# Side-chain replacements in a nanobody against a Nitrospina thiamine-binding domain protein

The starting design is a 126-residue nanobody with no reliably predicted position on its target, a thiamine-binding protein domain-containing protein from Nitrospina sp. All structures and binding changes here are computed from modelled interfaces, not measured.

Target sequence: MYFKSLKRRNLLQYKVFIAVEFKGLGEEGLKEIAERLEEHGLEKIPTVSSAWEYACEAEDDTDAKDKAIQEVVNVVRTYPCEMGIVVQAGTSQILRRKKKFDP

Starting nanobody: QVQLVESGGGLVQAGDSLRLSCAASGRTFFIFAIAWFRQAPGKEREFVAAIRWFSGKTYYADSVRGRFTISKDNAKNTVNLRMNSLKSEDTAIYYCAASLLVIGRDLLSSKDFYYWGQGTQVTVSS

Folding the sequences together gives this model.
């Protein structure tokens, strides 16, 4: 199988933020999906639940969003569930912080 | 599985407009692009237009740019091809096809499309 050779212009490295949730899955299904998302190159963002990062080369932010959705769908398509997904892409790092507030 | 059904073909006069529809059903969440291809008698199947399923980004063959418009109706899971200023050279069987991959801006090969409809005839008389 050959890669579809696309005309190469200016591909940039994008970081895609992904928030995803599922309806109709038990704990085991959720665990399996999470493991497979990591196998597909998604990195769990540990500071909040249900958030992931996906890094890819892309032509623009729209291209990066499409590619990230494809990776998630390729994992989730074998599970009987309803999925909600939100994505946003940019070329800067995704900021993450975890902090305890002791009033 | 995904099923694709084309409709809207017919016989028209040069200069007329025609609207083709492609209805997608089944496990459509796996579709990342829908394209129209066409095949005239004695010719190879050629790309006409494509749309990315999620972003809506569109691509057109040079021969139809400015005359044809591809669009998607998310509520009905349909993709439409509005064909304006039709020419006799547009006479062909038009096929709707779906890709399970994100498609790019360069030439789009029929081998990158996994699901195909049965086609609808468009005949443009002079």
């Amino acid at each position: 199988m050959y890669f579809k050779s696309l005309k190469r212009r200016n591909l940039l490295q994008y970081k895609v933020f992904i928030a995803v949730e599922f309806k109709g899955l038990g704990e085991e299904g959720l665990k399996e999906i999470a493991e497979r998302l990591e196998e597909h190159g998604l990195e769990k963002i540990p500071t909040v639940s249900s958030a992931w990062e996906y890094a890819c080369e892309a032509e623009d932010d729209t291209d990066a969003k499409d590619k990230a959705i494809q990776e998630v769908v390729n994992v989730v398509r074998t599970y009987p569930c309803e999925m909600g997904i939100v994505v946003q892409a940019g070329t800067s790092q995704i900021l993450r912080r975890k902090k305890k507030f002791d009033p | 599985q995904v099923q694709l059904v084309e409709s809207g073909g017919g016989l028209v006069q040069a200069g007329d407009s025609l609207r083709l529809s492609c209805a997608a059903s089944g496990r459509t969440f796996f579709i990342f692009a829908i394209a129209w291809f066409r095949q005239a008698p004695g010719k190879e199947r050629e790309f006409v237009a494509a749309i990315r399923w999620f972003s809506g980004k569109t691509y057109y063959a040079d021969s139809v740019r400015g005359r044809f418009t591809i669009s998607k109706d998310n509520a009905k899971n349909t993709v439409n091809l509005r064909m304006n200023s039709l020419k006799s050279e547009d006479t062909a069987i038009y096929y709707c096809a779906a890709s399970l991959l994100v498609i790019g801006r360069d030439l789009l090969s029929s081998k990158d499309f996994y699901y195909w409809g049965q086609g609808t005839q468009v005949t443009v008389s002079s």

Numbering is sequential along each chain, with no antibody scheme. Each round makes replacements in the reference, meaning the best nanobody so far.

## Round 1: Arg27Lys and Leu108Arg

The Arg27Lys/Leu108Arg variant is predicted to reduce affinity. It changes the cation in CDR1 and adds one in CDR3, but neither version docks reliably, so contacts cannot explain the drop. The starting design remains the reference.

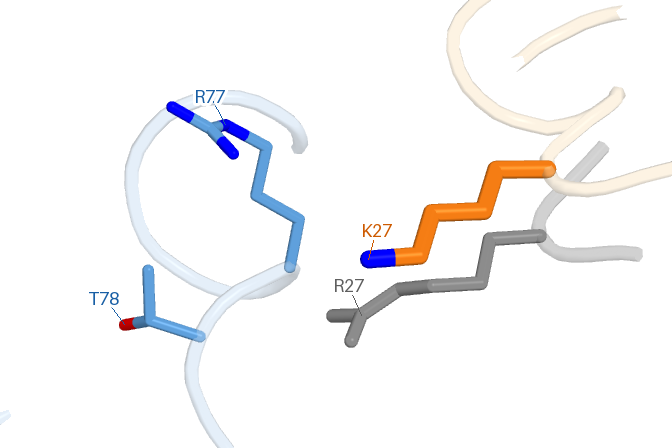
Arg27Lys with target Arg77 and Thr78; close-ups show old side chains in gray, new ones in orange and target residues in blue. Here and below, any dashes link polar atoms that lie close in one sampled model; the text goes by what most predictions agree on, which may be fewer bonds.

## Round 2: Val102Leu

Bottom line on Val102Leu: improved predicted binding. The nanobody now has a defined pose, with Leu102 in CDR3 lying against target helix residues Asp66, Lys67 and Gln70 and its backbone hydrogen-bonding to Gln70. Leucine's extra reach probably helps it cover the nonpolar stems of these side chains. This becomes the reference.

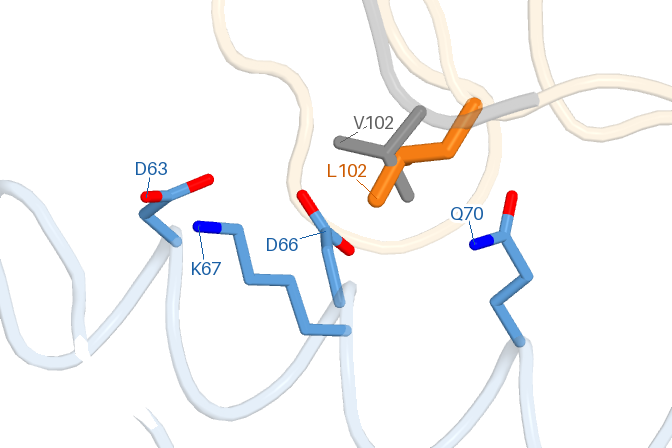
Val102Leu with target Asp63, Asp66, Lys67 and Gln70.

## Round 3: Phe32Leu

Taken alone, Phe32Leu is expected to bind less tightly than the reference. Phe32 in CDR1 rests on target Gln70 and Val73, whereas with leucine the pose becomes uncertain. A shorter, branched side chain may cover this patch poorly. Phe32 stays.

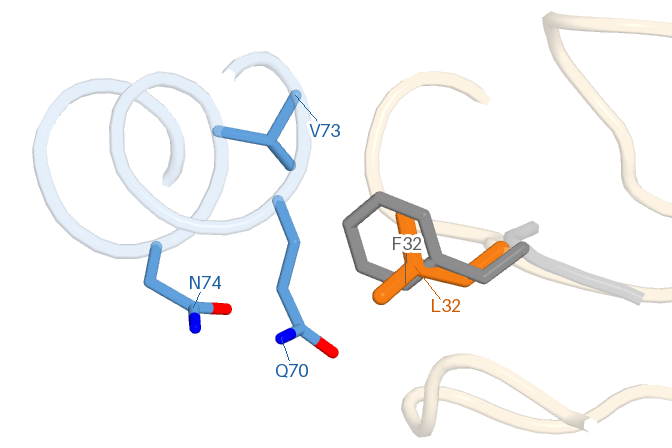
Phe32Leu with target Gln70, Val73 and Asn74.

## Round 4: Phe32Met and Lys57Arg

In the Phe32Met/Lys57Arg variant, predicted recognition of the target improves. Flexible Met32 keeps target Gln70 but loses Val73, while Arg57 in CDR2 preserves lysine's salt bridges to target Glu59 and Asp60. The binder also gains a hydrogen bond from Arg27 to the target's Arg77 backbone, and its Phe30 meets target Val73. Neither replacement can be credited separately, and both enter the reference.

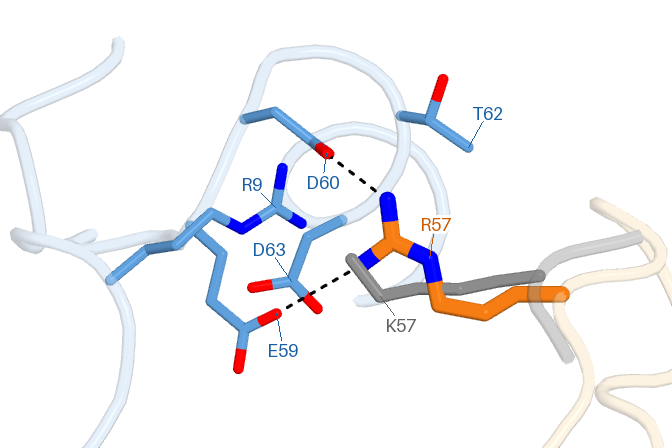
Lys57Arg with target Arg9, Glu59, Asp60, Thr62 and Asp63.

## Round 5: Arg52Glu and Ser55Leu

Together, Arg52Glu and Ser55Leu sharply reduce modelled affinity, and no dependable pose remains. In CDR2, Arg52 forms salt bridges with target Asp63 and Asp66, and Ser55 hydrogen-bonds to Asp66 through both backbone and side chain. Glutamate probably repels these acids, and leucine lacks serine's hydroxyl. Neither is kept.

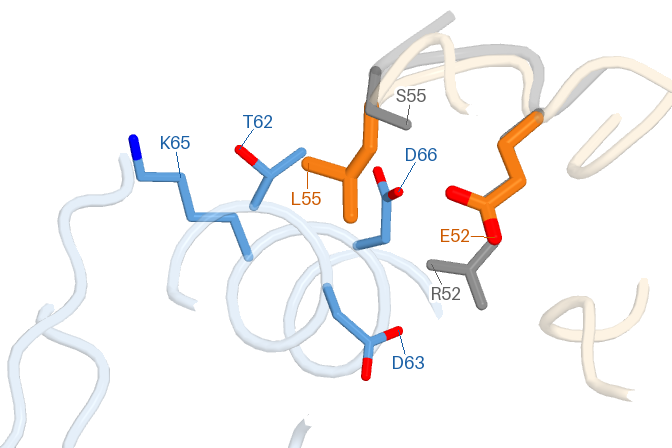
Arg52Glu and Ser55Leu laid onto the earlier design's pose, with target Thr62, Asp63, Lys65 and Asp66.

## Round 6: Phe30Arg and Leu100Lys

The verdict on Phe30Arg with Leu100Lys: much poorer predicted binding. Phe30 in CDR1 lies against target Val73 and Arg77, while Leu100 in CDR3 grazes target Gln70, Asn74 and Arg77. Both replacements put positive charge beside that arginine, making repulsion a likely cause. Binder Phe29 also loses target Val73. The reference stands.

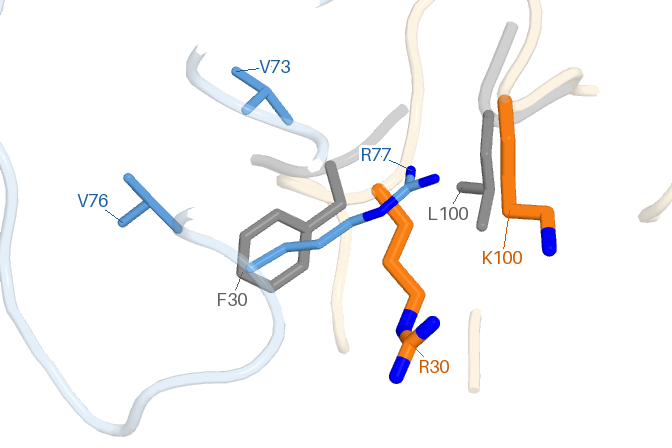
Phe30Arg and Leu100Lys with target Val73, Val76 and Arg77.

## Round 7: Leu101Phe

On its own, Leu101Phe is predicted to bind less tightly than the reference. Leu101 in CDR3 only brushes target Gln70, and the larger ring adds just a glancing contact with Arg77. Meanwhile, binder Arg27 loses its hydrogen bond to that arginine's backbone, so the bulk may disturb a neighbor for little return. Leu101 stays.

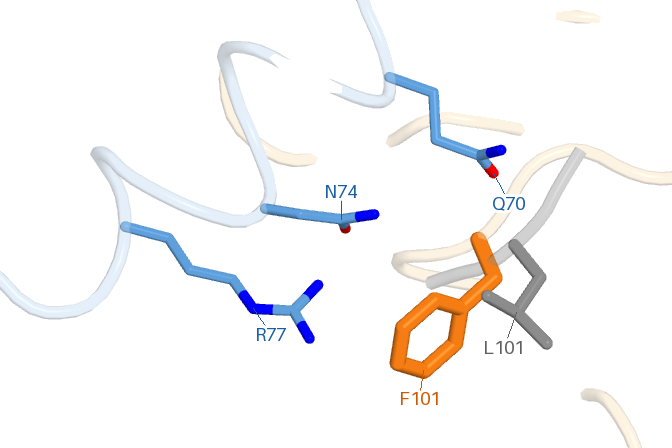
Leu101Phe with target Gln70, Asn74 and Arg77.

## Round 8: Arg105Leu and Leu107Gln

With Arg105Leu and Leu107Gln, modelled recognition is about equal to that of the reference. Leu105 gives up arginine's salt bridge to target Glu59, and position 107, also in CDR3, makes no lasting contact either way. That bridge appears dispensable here. The reference is unchanged.

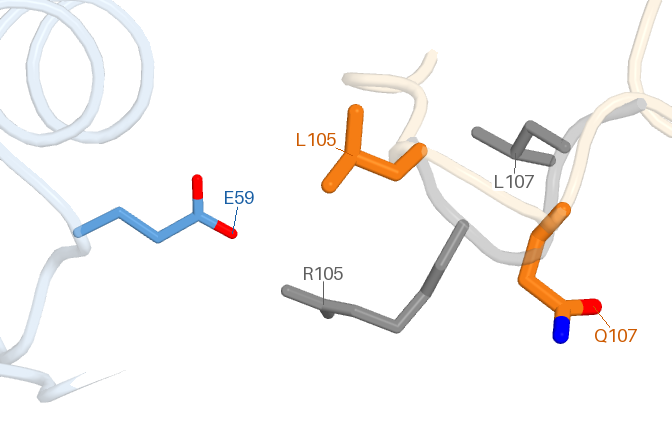
Arg105Leu and Leu107Gln with target Glu59, the old binder laid onto the new pose.

## Round 9: Arg52Thr

Arg52Thr is an affinity-reducing replacement in the prediction. Short, neutral threonine only skims target Asp66, where arginine forms salt bridges with both Asp63 and Asp66. Because nothing else is replaced, this shows that Arg52 itself matters, probably through its charge and reach. It stays.

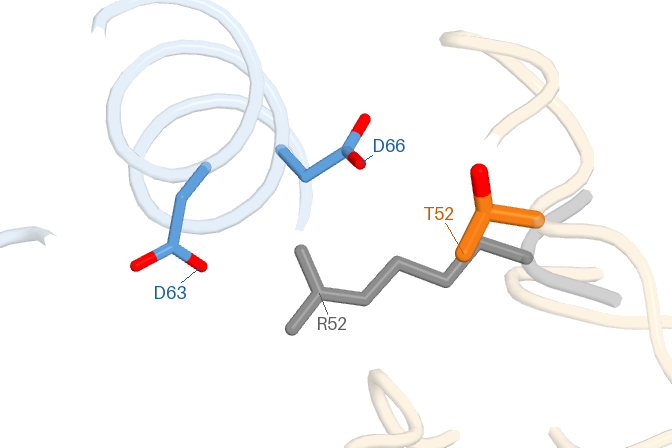
Arg52Thr with target Asp63 and Asp66.

## Round 10: Phe30Ile and Leu101Thr

The upshot of Phe30Ile with Leu101Thr: better computed binding. Ile30 keeps target Arg77 but lets go of Val73, and Thr101 brushes target Gln70 as leucine does. Binder Met32 picks up Val73, while binder Phe29 trades target Val73 and Met83 for Arg77. Smaller side chains may let the loops settle, although these exchanges offer no clear explanation. Both enter the reference.

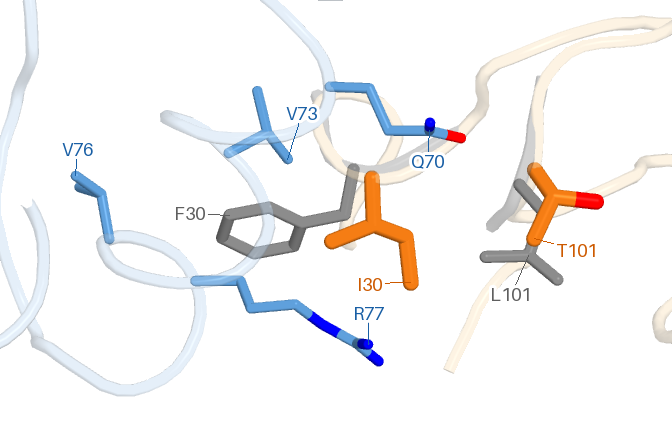
Phe30Ile and Leu101Thr with target Gln70, Val73, Val76 and Arg77.

## Round 11: Phe54Met and Arg105Val

The Phe54Met/Arg105Val variant is expected to bind far less tightly than the reference. Met54 in CDR2 still meets target Ile69, but Val105 swaps the salt bridge to target Glu59 for a faint contact with Arg9, and the pose shifts. Losing that bridge is tolerated in round 8, so the missing ring or valine's particular shape may be responsible. Neither is kept.

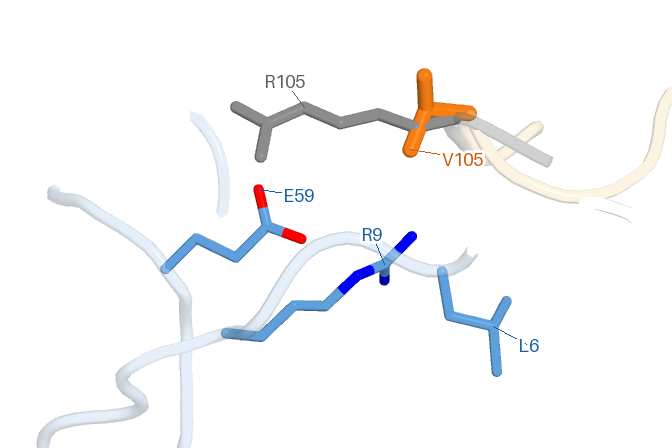
Arg105Val with target Leu6, Arg9 and Glu59.

## Round 12: Thr28Val and Phe54Tyr

With Thr28Val and Phe54Tyr, predicted recognition is better than in the reference. Position 28 in CDR1 makes no persistent contact before or after, and Tyr54 keeps an aromatic ring on target Ile69. The gains appear elsewhere: binder Arg27 hydrogen-bonds to the backbone of target Tyr79 and Cys81, and binder Phe29 moves from target Arg77 to Val76. CDR1 seems better seated, though either replacement could be the cause. Both are carried forward.

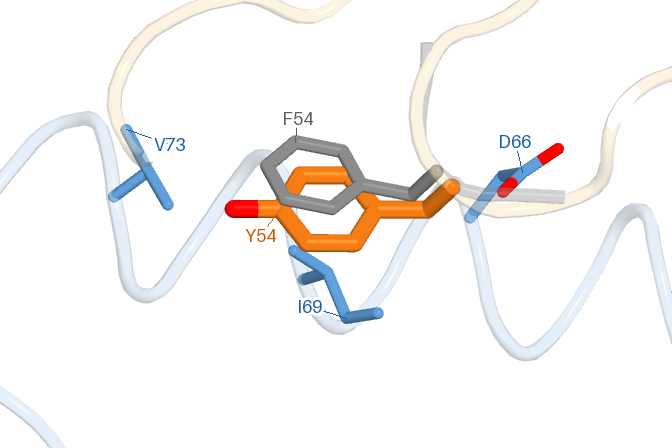
Phe54Tyr with target Asp66, Ile69 and Val73.

## Round 13: Ile30Lys and Arg52Asp

The Ile30Lys/Arg52Asp variant lowers predicted affinity steeply and leaves the pose unresolved. In the current reference, Ile30 contacts target Val73 and Arg77, and Arg52 pairs with target Asp63 and Asp66. Each replacement would bring like charges together, which plausibly explains the loss. The reference stands.

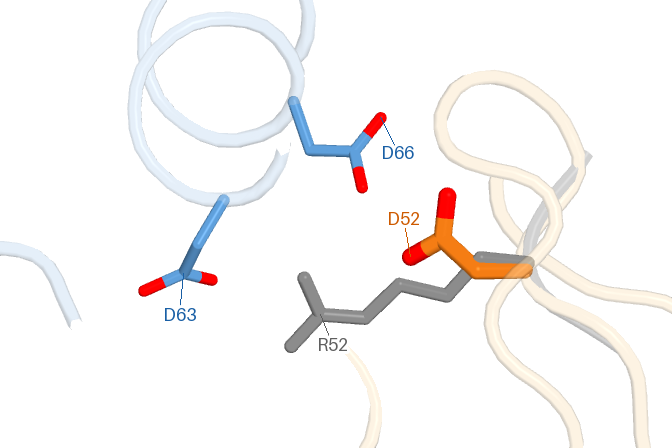
Arg52Asp laid onto the earlier design's pose, with target Asp63 and Asp66.

## Round 14: Phe29Asn and Tyr54His

Bottom line on Phe29Asn with Tyr54His: poorer modelled binding. Phe29 covers target Val76 and Met83, whereas small, polar Asn29 merely grazes Val73. His54 still reaches target Ile69. Binder Arg27 loses its bonds to target Tyr79 and Cys81, and binder Ile30 loses Val73. This suggests that Phe29 anchors CDR1, although histidine may contribute to the drop. Neither is kept.

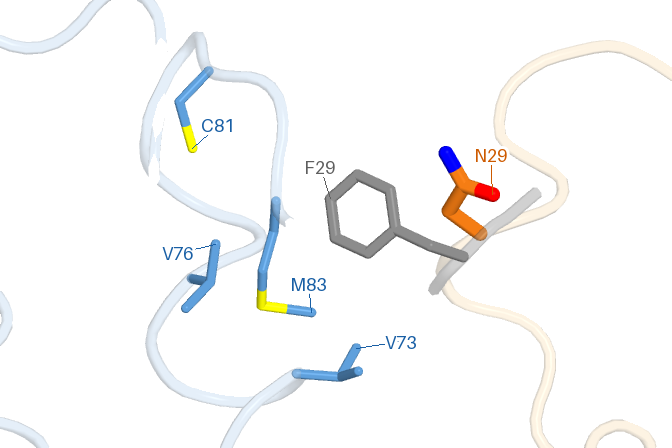
Phe29Asn with target Val73, Val76, Cys81 and Met83.

## Round 15: Leu100Asn and Leu102Val

Taken together, Leu100Asn and Leu102Val are predicted to bind much less tightly than the reference. Leu100 now rests on target Arg77, while asparagine only skims it and Gln70. Val102 keeps leucine's partners, though round 2 favors the longer side chain. Binder Arg27 loses its bonds to target Tyr79 and Cys81 and sits near the like charge of Arg77, and binder Phe29 slips from target Val76 to Arg77. Reduced packing in CDR3 may thus unsettle CDR1. Both leucines stay.

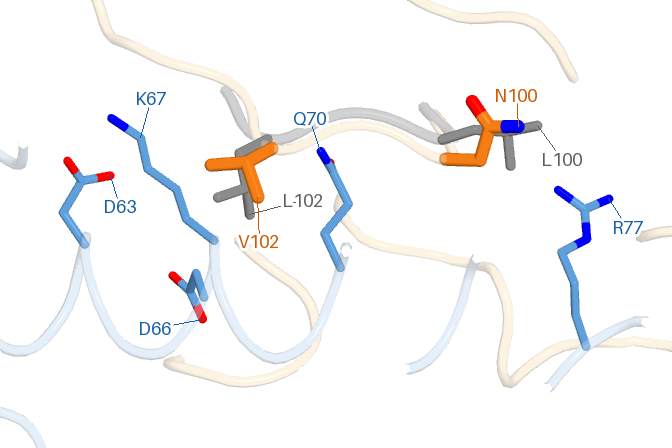
Leu102Val and Leu100Asn with target Asp63, Asp66, Lys67, Gln70 and Arg77, the old binder laid onto the new pose.

## Round 16: Tyr54Trp and Ser55His

In the Tyr54Trp/Ser55His variant, computed recognition is poorer than in the reference. Trp54 adds target Ile85 to the Ile69 contact. His55 presses against target Thr62, Lys65 and Asp66 and keeps a side-chain hydrogen bond to Asp66, but loses the backbone one. The added bulk may pull CDR2 out of its preferred geometry. Neither is kept.

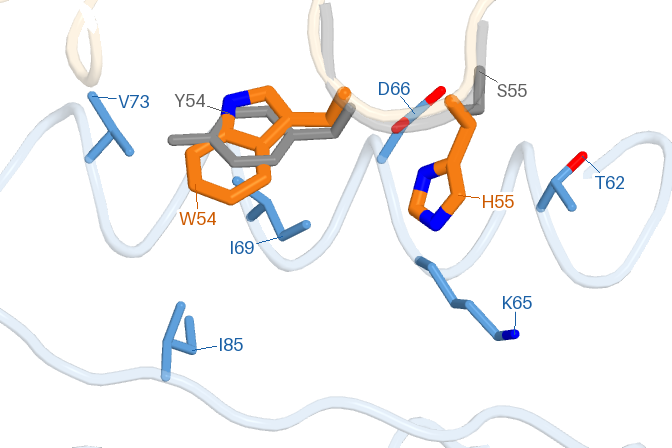
Ser55His and Tyr54Trp with target Thr62, Lys65, Asp66, Ile69, Val73 and Ile85.

## The resulting design

The best design is the round 12 variant, carrying Thr28Val, Phe30Ile, Phe32Met, Phe54Tyr, Lys57Arg, Leu101Thr and Val102Leu. It has a confidently modelled interface and is predicted to bind far better than the start.

Final nanobody: QVQLVESGGGLVQAGDSLRLSCAASGRVFIIMAIAWFRQAPGKEREFVAAIRWYSGRTYYADSVRGRFTISKDNAKNTVNLRMNSLKSEDTAIYYCAASLTLIGRDLLSSKDFYYWGQGTQVTVSS

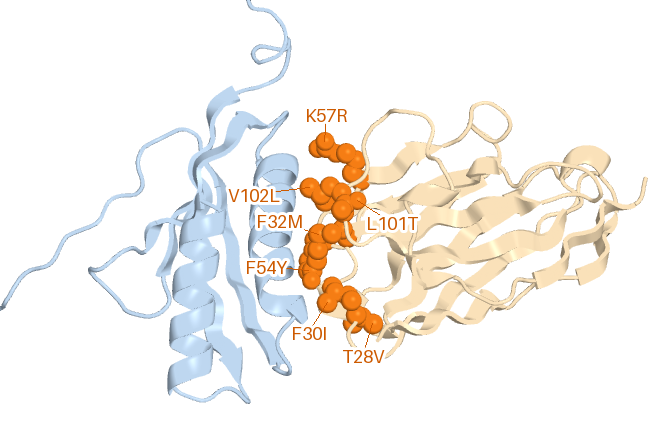
The whole final complex, with the target pale blue, the binder pale orange and side chains that differ from the start as orange spheres.

## What this target wants from a binder

At the target's acidic patch, the predictions favor positive charge in CDR2: binder Arg52 against Asp63 and Asp66, and Arg57 against Glu59 and Asp60 with a hydrogen bond to Thr62. Beside them, small Ser55 hydrogen-bonds to target Asp66, and Tyr54 covers target Ile69.

Along the helix and beyond it, they favor nonpolar side chains. Binder Leu102 lies on target Asp66, Lys67 and Gln70, Met32 on Gln70 and Val73, Ile30 on Val73 and Arg77, Leu100 on Arg77, and Phe29 on Val76 and Met83. Binder Arg27 completes the interface by hydrogen-bonding to the backbone of target Arg77, Tyr79 and Cys81.

Single replacements argue against Thr52, Leu32, Phe101 and Val102 in the binder. Paired ones, with less certain attribution, argue against acids at 52, positive charge at 30 or 100, asparagine at 29 or 100, and extra bulk at 55.